Editing a minibinder against a bacterial ribosomal protein acetyltransferase

The binder covers a stretch of strands, loops and flanking helices on bacterial [ribosomal protein bS18]-alanine N-acetyltransferase. It has 67 residues and meets this surface with a helix, a sheet and a long C-terminal tail. All structures here are models, and each effect comes from comparing computed interfaces, with nothing measured.

The target sequence is: MLIRTAIEDDLSKITLIEKRVFRFPWSTNQIKWELRSQHIALNYVMLLDDNIIGYIFTHTIDKEVQILNFAIDTPYQHKGYGEEFFSYFLDQFDEDISIILEVRKSNFSAINLYLKFGFSELGIREKYYSDGEDALVMKRKLLAHGLV

The starting binder, which is the first running best, is: MSRFGRYALRQAEKEFGADLELISIKADFNPEKHMRYYVARFRDKKTGEIKILIFEVGPPSKAGRAI

This is the structural model for those sequences.
Amino acid sequence: MLIRTAIEDDLSKITLIEKRVFRFPWSTNQIKWELRSQHIALNYVMLLDDNIIGYIFTHTIDKEVQILNFAIDTPYQHKGYGEEFFSYFLDQFDEDISIILEVRKSNFSAINLYLKFGFSELGIREKYYSDGEDALVMKRKLLAHGLV
Amino acid sequence: MSRFGRYALRQAEKEFGADLELISIKADFNPEKHMRYYVARFRDKKTGEIKILIFEVGPPSKAGRAI
Repeated sequence: MLIRTAIEDDLSKITLIEKRVFRFPWSTNQIKWELRSQHIALNYVMLLDDNIIGYIFTHTIDKEVQILNFAIDTPYQHKGYGEEFFSYFLDQFDEDISIILEVRKSNFSAINLYLKFGFSELGIREKYYSDGEDALVMKRKLLAHGLV
Repeated sequence: MSRFGRYALRQAEKEFGADLELISIKADFNPEKHMRYYVARFRDKKTGEIKILIFEVGPPSKAGRAI
């Protein structure tokens, strides 16, 4: 089990997973842009036996981290890899930084994971996804002495 | 200041030809374009004027597929 920063050479593997996991995948060009965006992006991959099994794409803007894309490859879902990866990711940030994401309102397992890690509902983006589903906006901000 | 904050400040100083102070960067979503964007707000250090620069950054996020 290895977690490292994503590199441009990861593009083809990430693209294949993206197409397997999402109904509306990012294009190859969008993924390439995110892998190249050194000014804003901090992206990770998770490997099992030298194979990429998941990724997290983020932007950092001011004191806020936006989680843009978080995926575990279909054969590895619901086996605890997502939780392990997310725990590692959160450990990379100082206590005073906010982390925000959008998630499908119907994705109860993901929402429960984010609640477990101290995220709370911030609001709704109506018809955010291409099929018309709303997004739940969730945010995590730790106080200096831990989760409230 | 974040790396993007420094980048945004330098882009804005070039665009507006002014010495600026970063006030905030906020993420938002344009439903008509189906596009995420960041709104960066700056204060001109000499005049106090507010300057705004917008960065279109990509399609909707998808943090919900990871589990």

Edits always refer to binder residues, and each variant is built on the running best.

The first variant is D28→N/G58→A/I67→L. D28 forms a salt bridge with target R125, G58 grazes target Q30, and I67 rests on target S109, A110 and L113. In summary, the prediction is a setback. The model cannot place the variant reliably, and although asparagine gives up a charge pair, no single edit can be blamed.

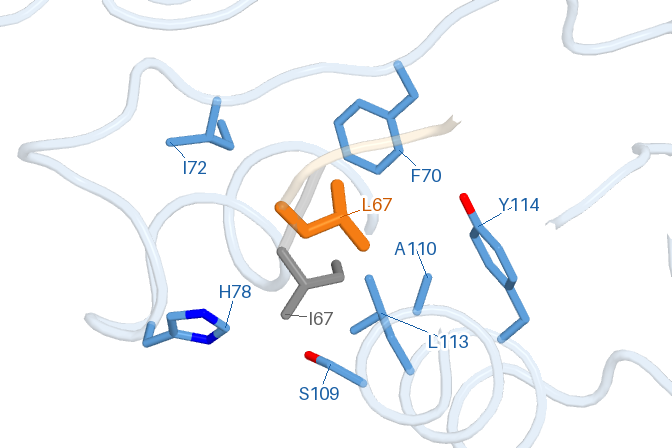
I67→L near target S109, A110 and L113, with the old side chain gray, the new one orange and target residues blue. Dashes in these pictures mark polar contacts in a single prediction; the discussion ignores those that don't recur across predictions.

S61→I replaces a tail serine that touches target L68 and hydrogen bonds to target E102 and Y128. This variant is a weaker predicted binder than the running best. Its placement is uncertain, but isoleucine probably brings unwelcome bulk and no hydroxyl to a polar spot.

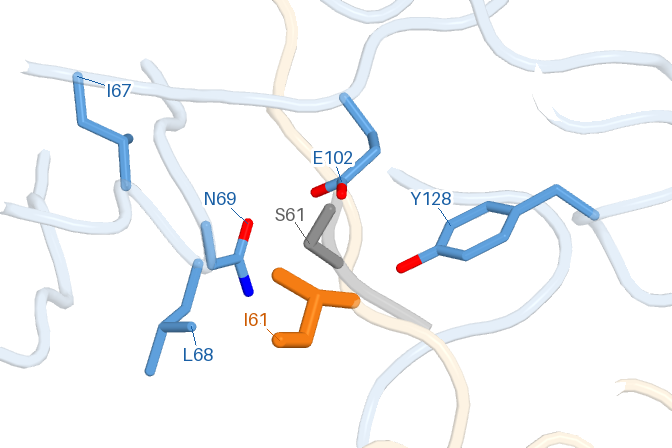
S61→I with target L68, E102 and Y128.

F29→L changes a strand residue lying against target R125 and Y128. The computed effect on binding is strongly negative. No dependable complex emerges; a flat ring may cover these side chains better than a branched leucine can.

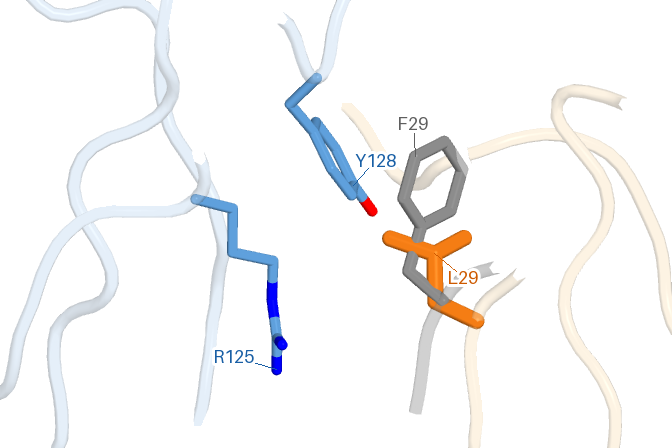
F29→L beside target R125 and Y128.

A27→L enlarges a residue on the same strand that only brushes target I61, Q66 and R125. In this variant, the modelled interaction is weakened. The binding mode is unresolved, and room for a larger side chain may be limited.

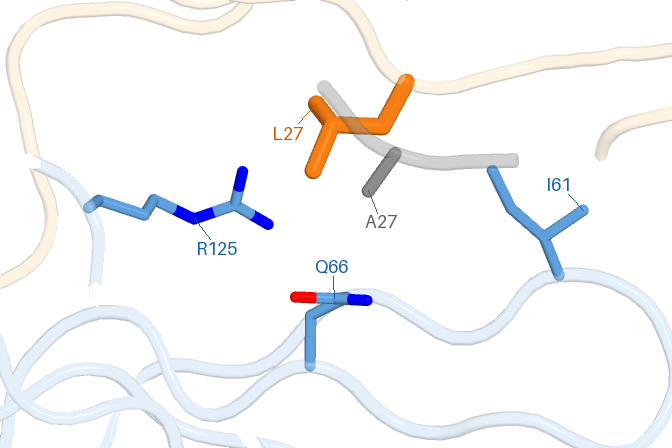
A27→L among target I61, Q66 and R125.

D28→P/A63→T/I67→V alters the partner of target R125, an alanine whose backbone bonds to target E102 and Y114, and the terminal isoleucine. The predicted result is a large setback. The model settles on no arrangement. Proline removes a charge and could distort the strand, though the other edits may contribute.

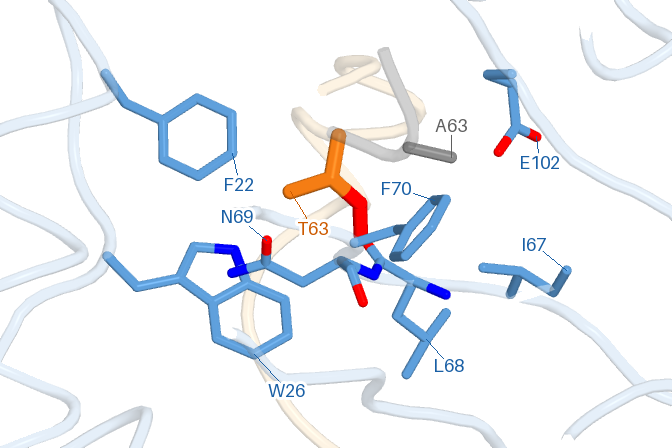
A63→T near target L68, F70 and E102.

In R3→Y/F29→Q/A66→D, the original residues bond to the backbone of target Q38, lie on target R125 and Y128, and touch target F70, respectively. The variant is expected to bind far more weakly than the running best. It has no trustworthy pose; losing the ring at 29 and placing a charge beside target F70 are both plausible causes.

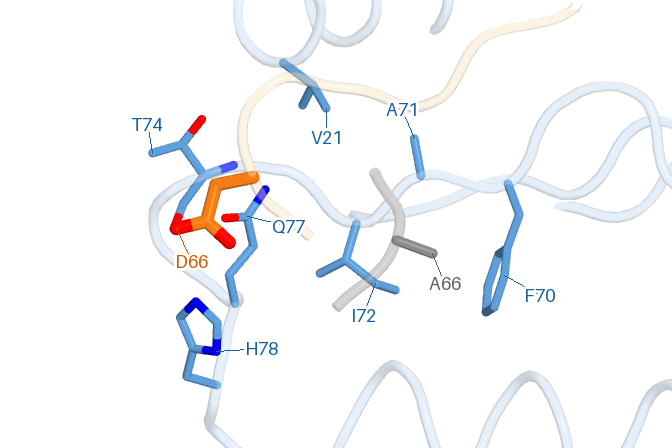
A66→D near target F70, A71 and I72, with the variant laid onto the earlier design's pose.

R65→E/A66→V/I67→E rewrites the end of the tail, where R65 touches target V21 and F22, A66 target F70, and I67 target S109, A110 and L113. The predicted effect is positive, and this becomes the running best. E65 adds backbone bonds to target F70 and I72, V66 reaches target A110 and L113, and E67 bonds to the target backbone from K79 to G82. Backbone amides suit a carboxylate, and valine suits the nonpolar patch, but the credit cannot be divided.

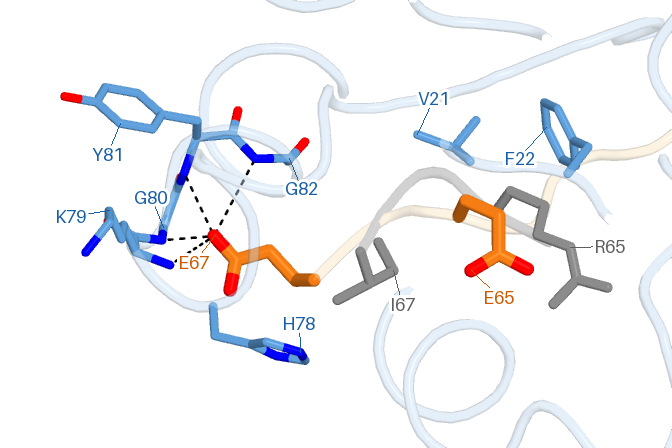
R65→E and I67→E with target V21, F22 and H78 through G82.

F4→V/R36→H/P60→L changes a helix residue resting on target H39 and I40, a strand residue on target L68, and a proline contacting target W26 and Y128. The computed interaction is greatly weakened. Without a credible complex, lost reach at 4 and 36 and a looser tail remain only possibilities.

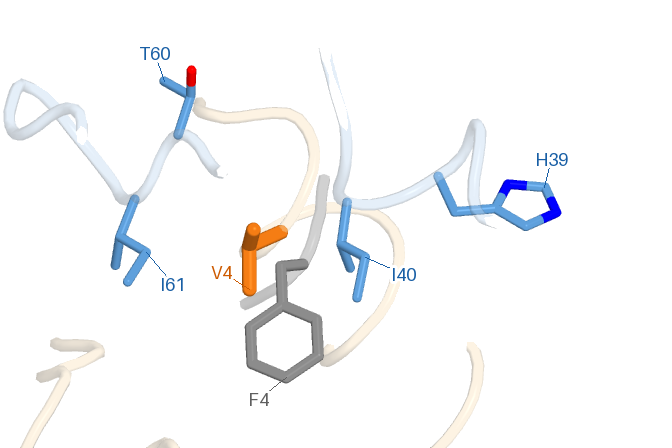
F4→V beside target H39, I40 and I61.

A63→V enlarges an alanine that touches target L101 and Y114 and pairs with the backbone of target E102. The prediction is an improvement, and the edit is carried forward. Valine sits among target F70, V103, A110 and Y114, probably filling a hydrophobic pocket more completely. Binder E65 also moves from target V21 and F22 to target Q77 and S109.

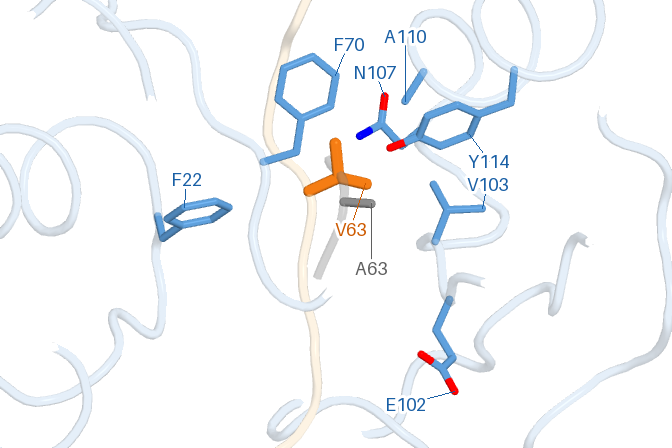
A63→V among target F70, V103, A110 and Y114.

R36→S/P59→M removes an arginine that now forms a salt bridge with target E34, and a proline lying on target W26 and Q30. The variant is a much weaker predicted binder than the running best. Its position is undetermined, and either the lost charge pair or the lost proline ring could be responsible.

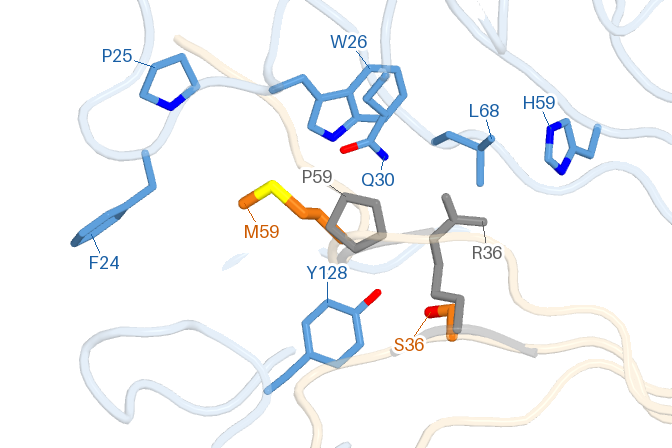
P59→M and R36→S with target W26, Q30 and L68.

K62→F/E67→D replaces a lysine that pairs with target E18 beside target F22 and W26, and shortens a glutamate now touching target H78 and S109. The modelled effect is strongly negative. No reliable geometry results. Phenylalanine cannot bond to the target glutamate, and aspartate may fall short of its partners.

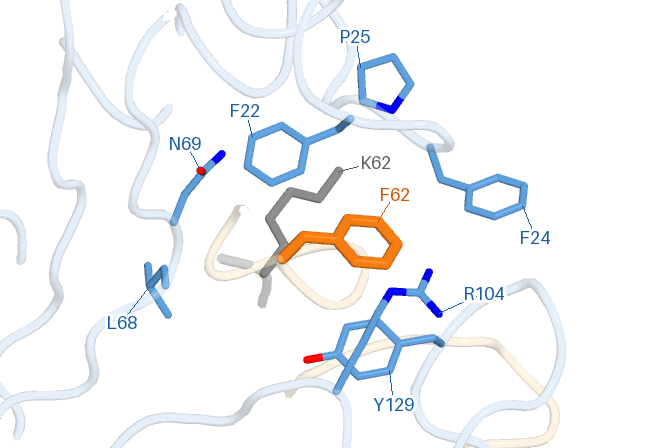
K62→F near target F22, F24 and N69.

V57→M/K62→Q changes that same lysine and a strand valine that skims target Q30, W33, E34 and H59. The predicted interaction is strengthened, and both edits join the running best. M57 lies on target W33 and makes a backbone bond to target Q30, while Q62 hydrogen bonds to target E18. Methionine's reach may supply the gain while glutamine keeps a polar link, but neither is tested alone.

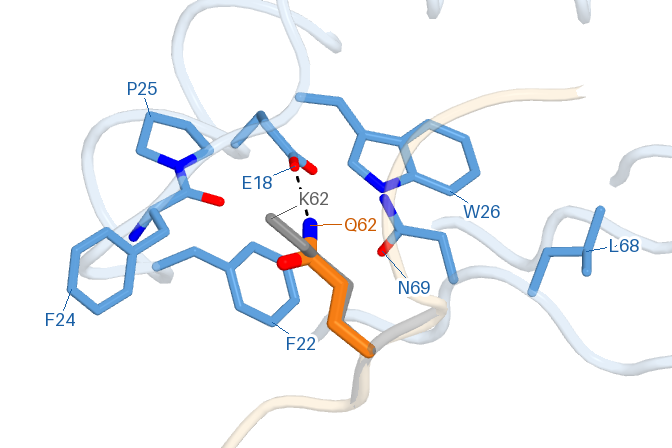
K62→Q with target E18, F22 and N69.

F29→L/G64→K alters the ring on target Y128 and a glycine whose backbone bonds to target F70 and N107. In summary, the model gives a major setback. It finds no convincing placement. Lysine may crowd the tail, but F29→L was already very costly alone.

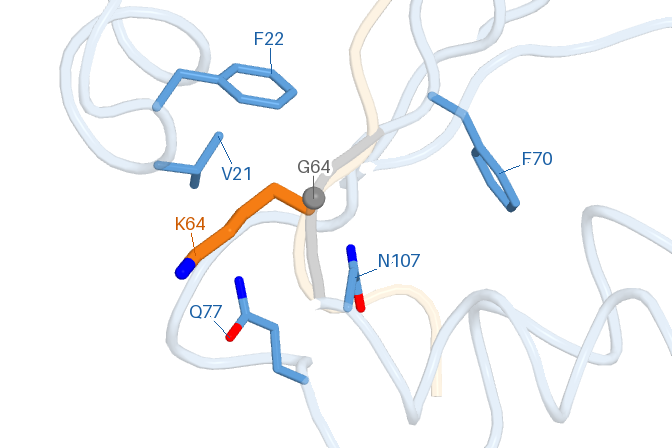
G64→K near target F22, F70 and N107.

R36→N/Q62→I replaces the partners of target E34 and E18. This variant is computed to bind far more weakly than the running best. N36 bonds to target Y128, and I62 touches target F22, W26 and N69 with its backbone pairing intact. Both links to the glutamates vanish, and the new contacts apparently do not compensate.

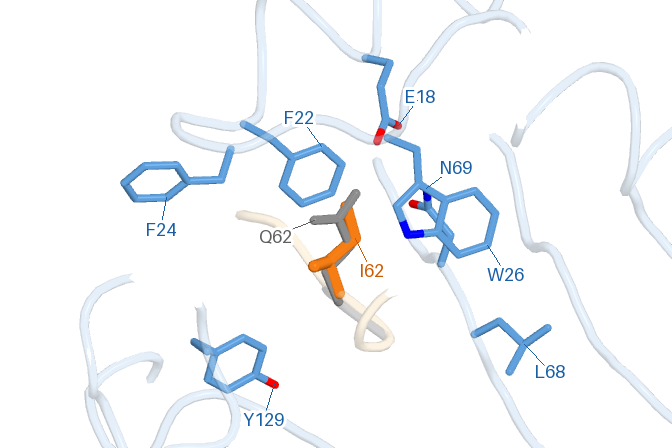
Q62→I with target E18, F22 and W26.

F4→Y/R36→K/Q62→V changes those two positions and the ring on target H39, I40 and I61. The expected effect is strongly negative. Y4 keeps the old contacts, K36 turns to target Q66 and E102, and V62 has no bond to target E18. Binder S61 also loses a bond to target Y128. Keeping a positive charge at 36 is not enough in this combination.

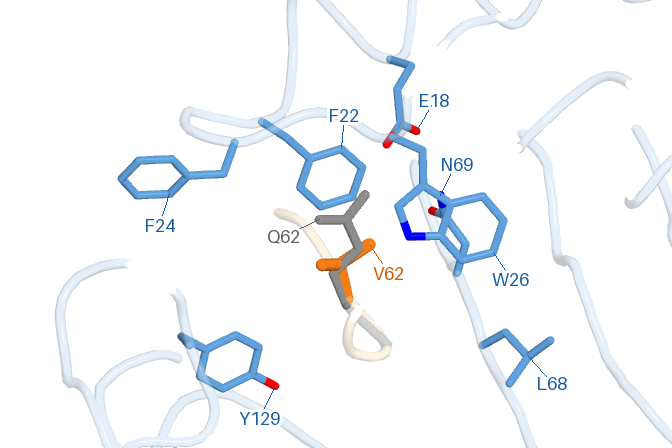
Q62→V with target E18, F22 and W26.

H34→R/Q62→E/V66→P edits a histidine at the fringe of target K127 to S130, the glutamine bonded to target E18, and a valine on target F70, A71, I72 and A110. The modelled interaction is much weakened. R34 gains target Y129 and S130, while P66 trades target A71 and I72 for L113 and Y114. E62 loses the bond to target E18 and probably repels it, although proline may also disturb the tail.

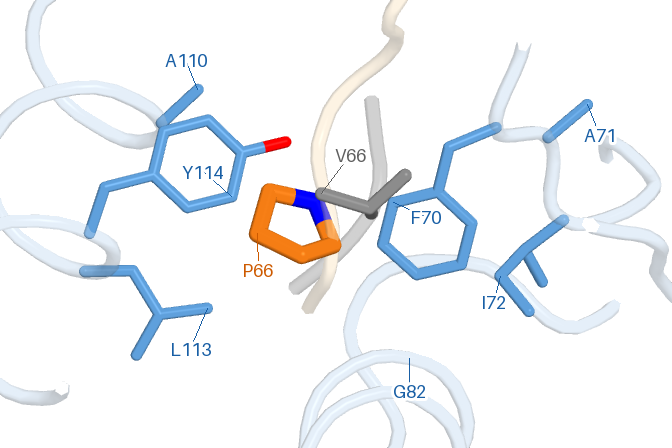
V66→P among target F70, A110, L113 and Y114.

A27→Y/Q62→M changes an alanine scarcely meeting target Q66 and R125, together with the partner of target E18. The predicted outcome is a setback. Y27 touches target Q66 and bonds to target E102, while M62 lies on target F22 and W26. The missing bond to target E18 may outweigh these gains, or bulk at 27 may again be unwelcome.

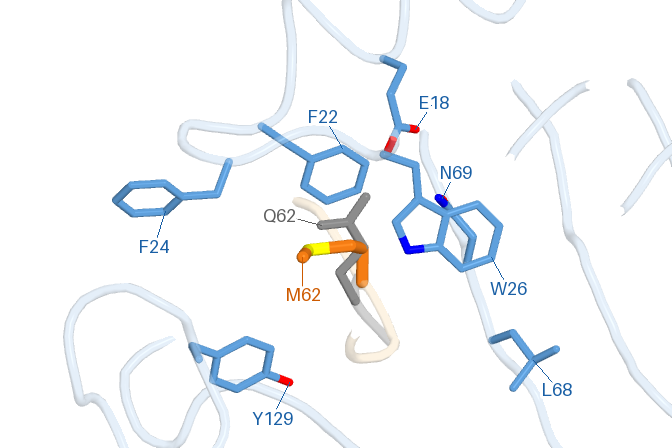
Q62→M with target E18, F22 and W26.

I25→L swaps a strand residue resting on target I61 for its isomer. The variant is about equal to the running best in predicted binding, and is not kept. Leucine makes the same contact, suggesting that either shape serves.

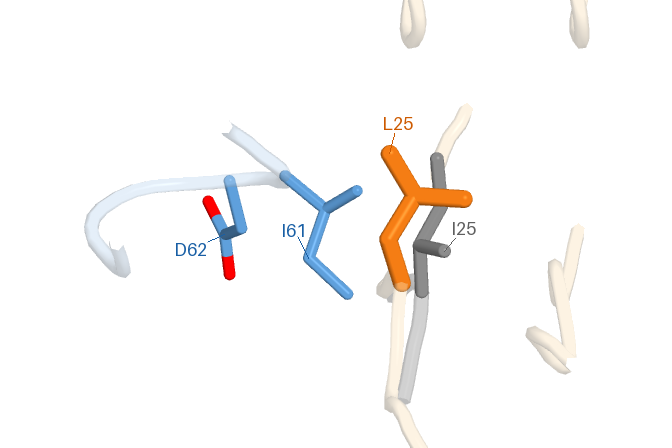
I25→L beside target I61 and D62.

The best design overall carries V57→M/K62→Q/A63→V/R65→E/A66→V/I67→E. It has a confidently modelled interface and far better predicted binding than the start.

Its sequence is: MSRFGRYALRQAEKEFGADLELISIKADFNPEKHMRYYVARFRDKKTGEIKILIFEMGPPSQVGEVE

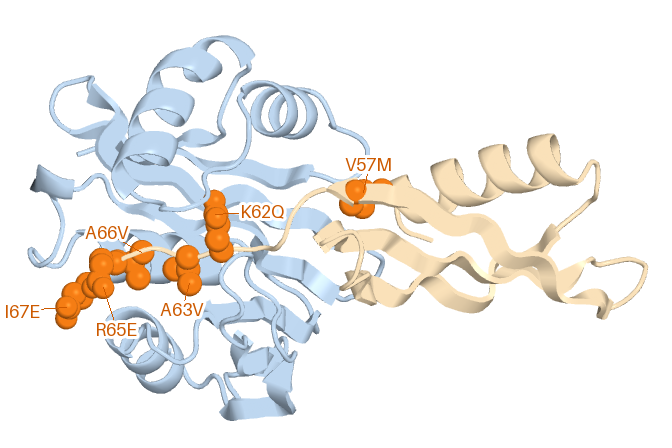
The whole final complex, with the target pale blue, the binder pale orange and side chains that differ from the start as orange spheres.

The predictions favor a tail whose backbone pairs with target L68 and F70, with a small hydroxyl at binder position 61 and valine at 63 in the pocket around target F70 and Y114. On the sheet, they favor an aromatic ring at 29 against target Y128 and a small residue at 27, while 25 accepts isoleucine or leucine. These preferences rest on single edits.

Combined edits suggest, less certainly, a hydrogen bond donor at 62 for target E18, arginine at 36 for target E34, aspartate at 28 for target R125, and methionine at 57 against target W33. They also support valine at 66 between glutamates at 65 and 67, and keeping F4, P59, P60 and G64. The predictions discourage bulk at 27 or 61, losing the ring at 29, and nonpolar or acidic residues at 62, even when a variant gains contacts elsewhere.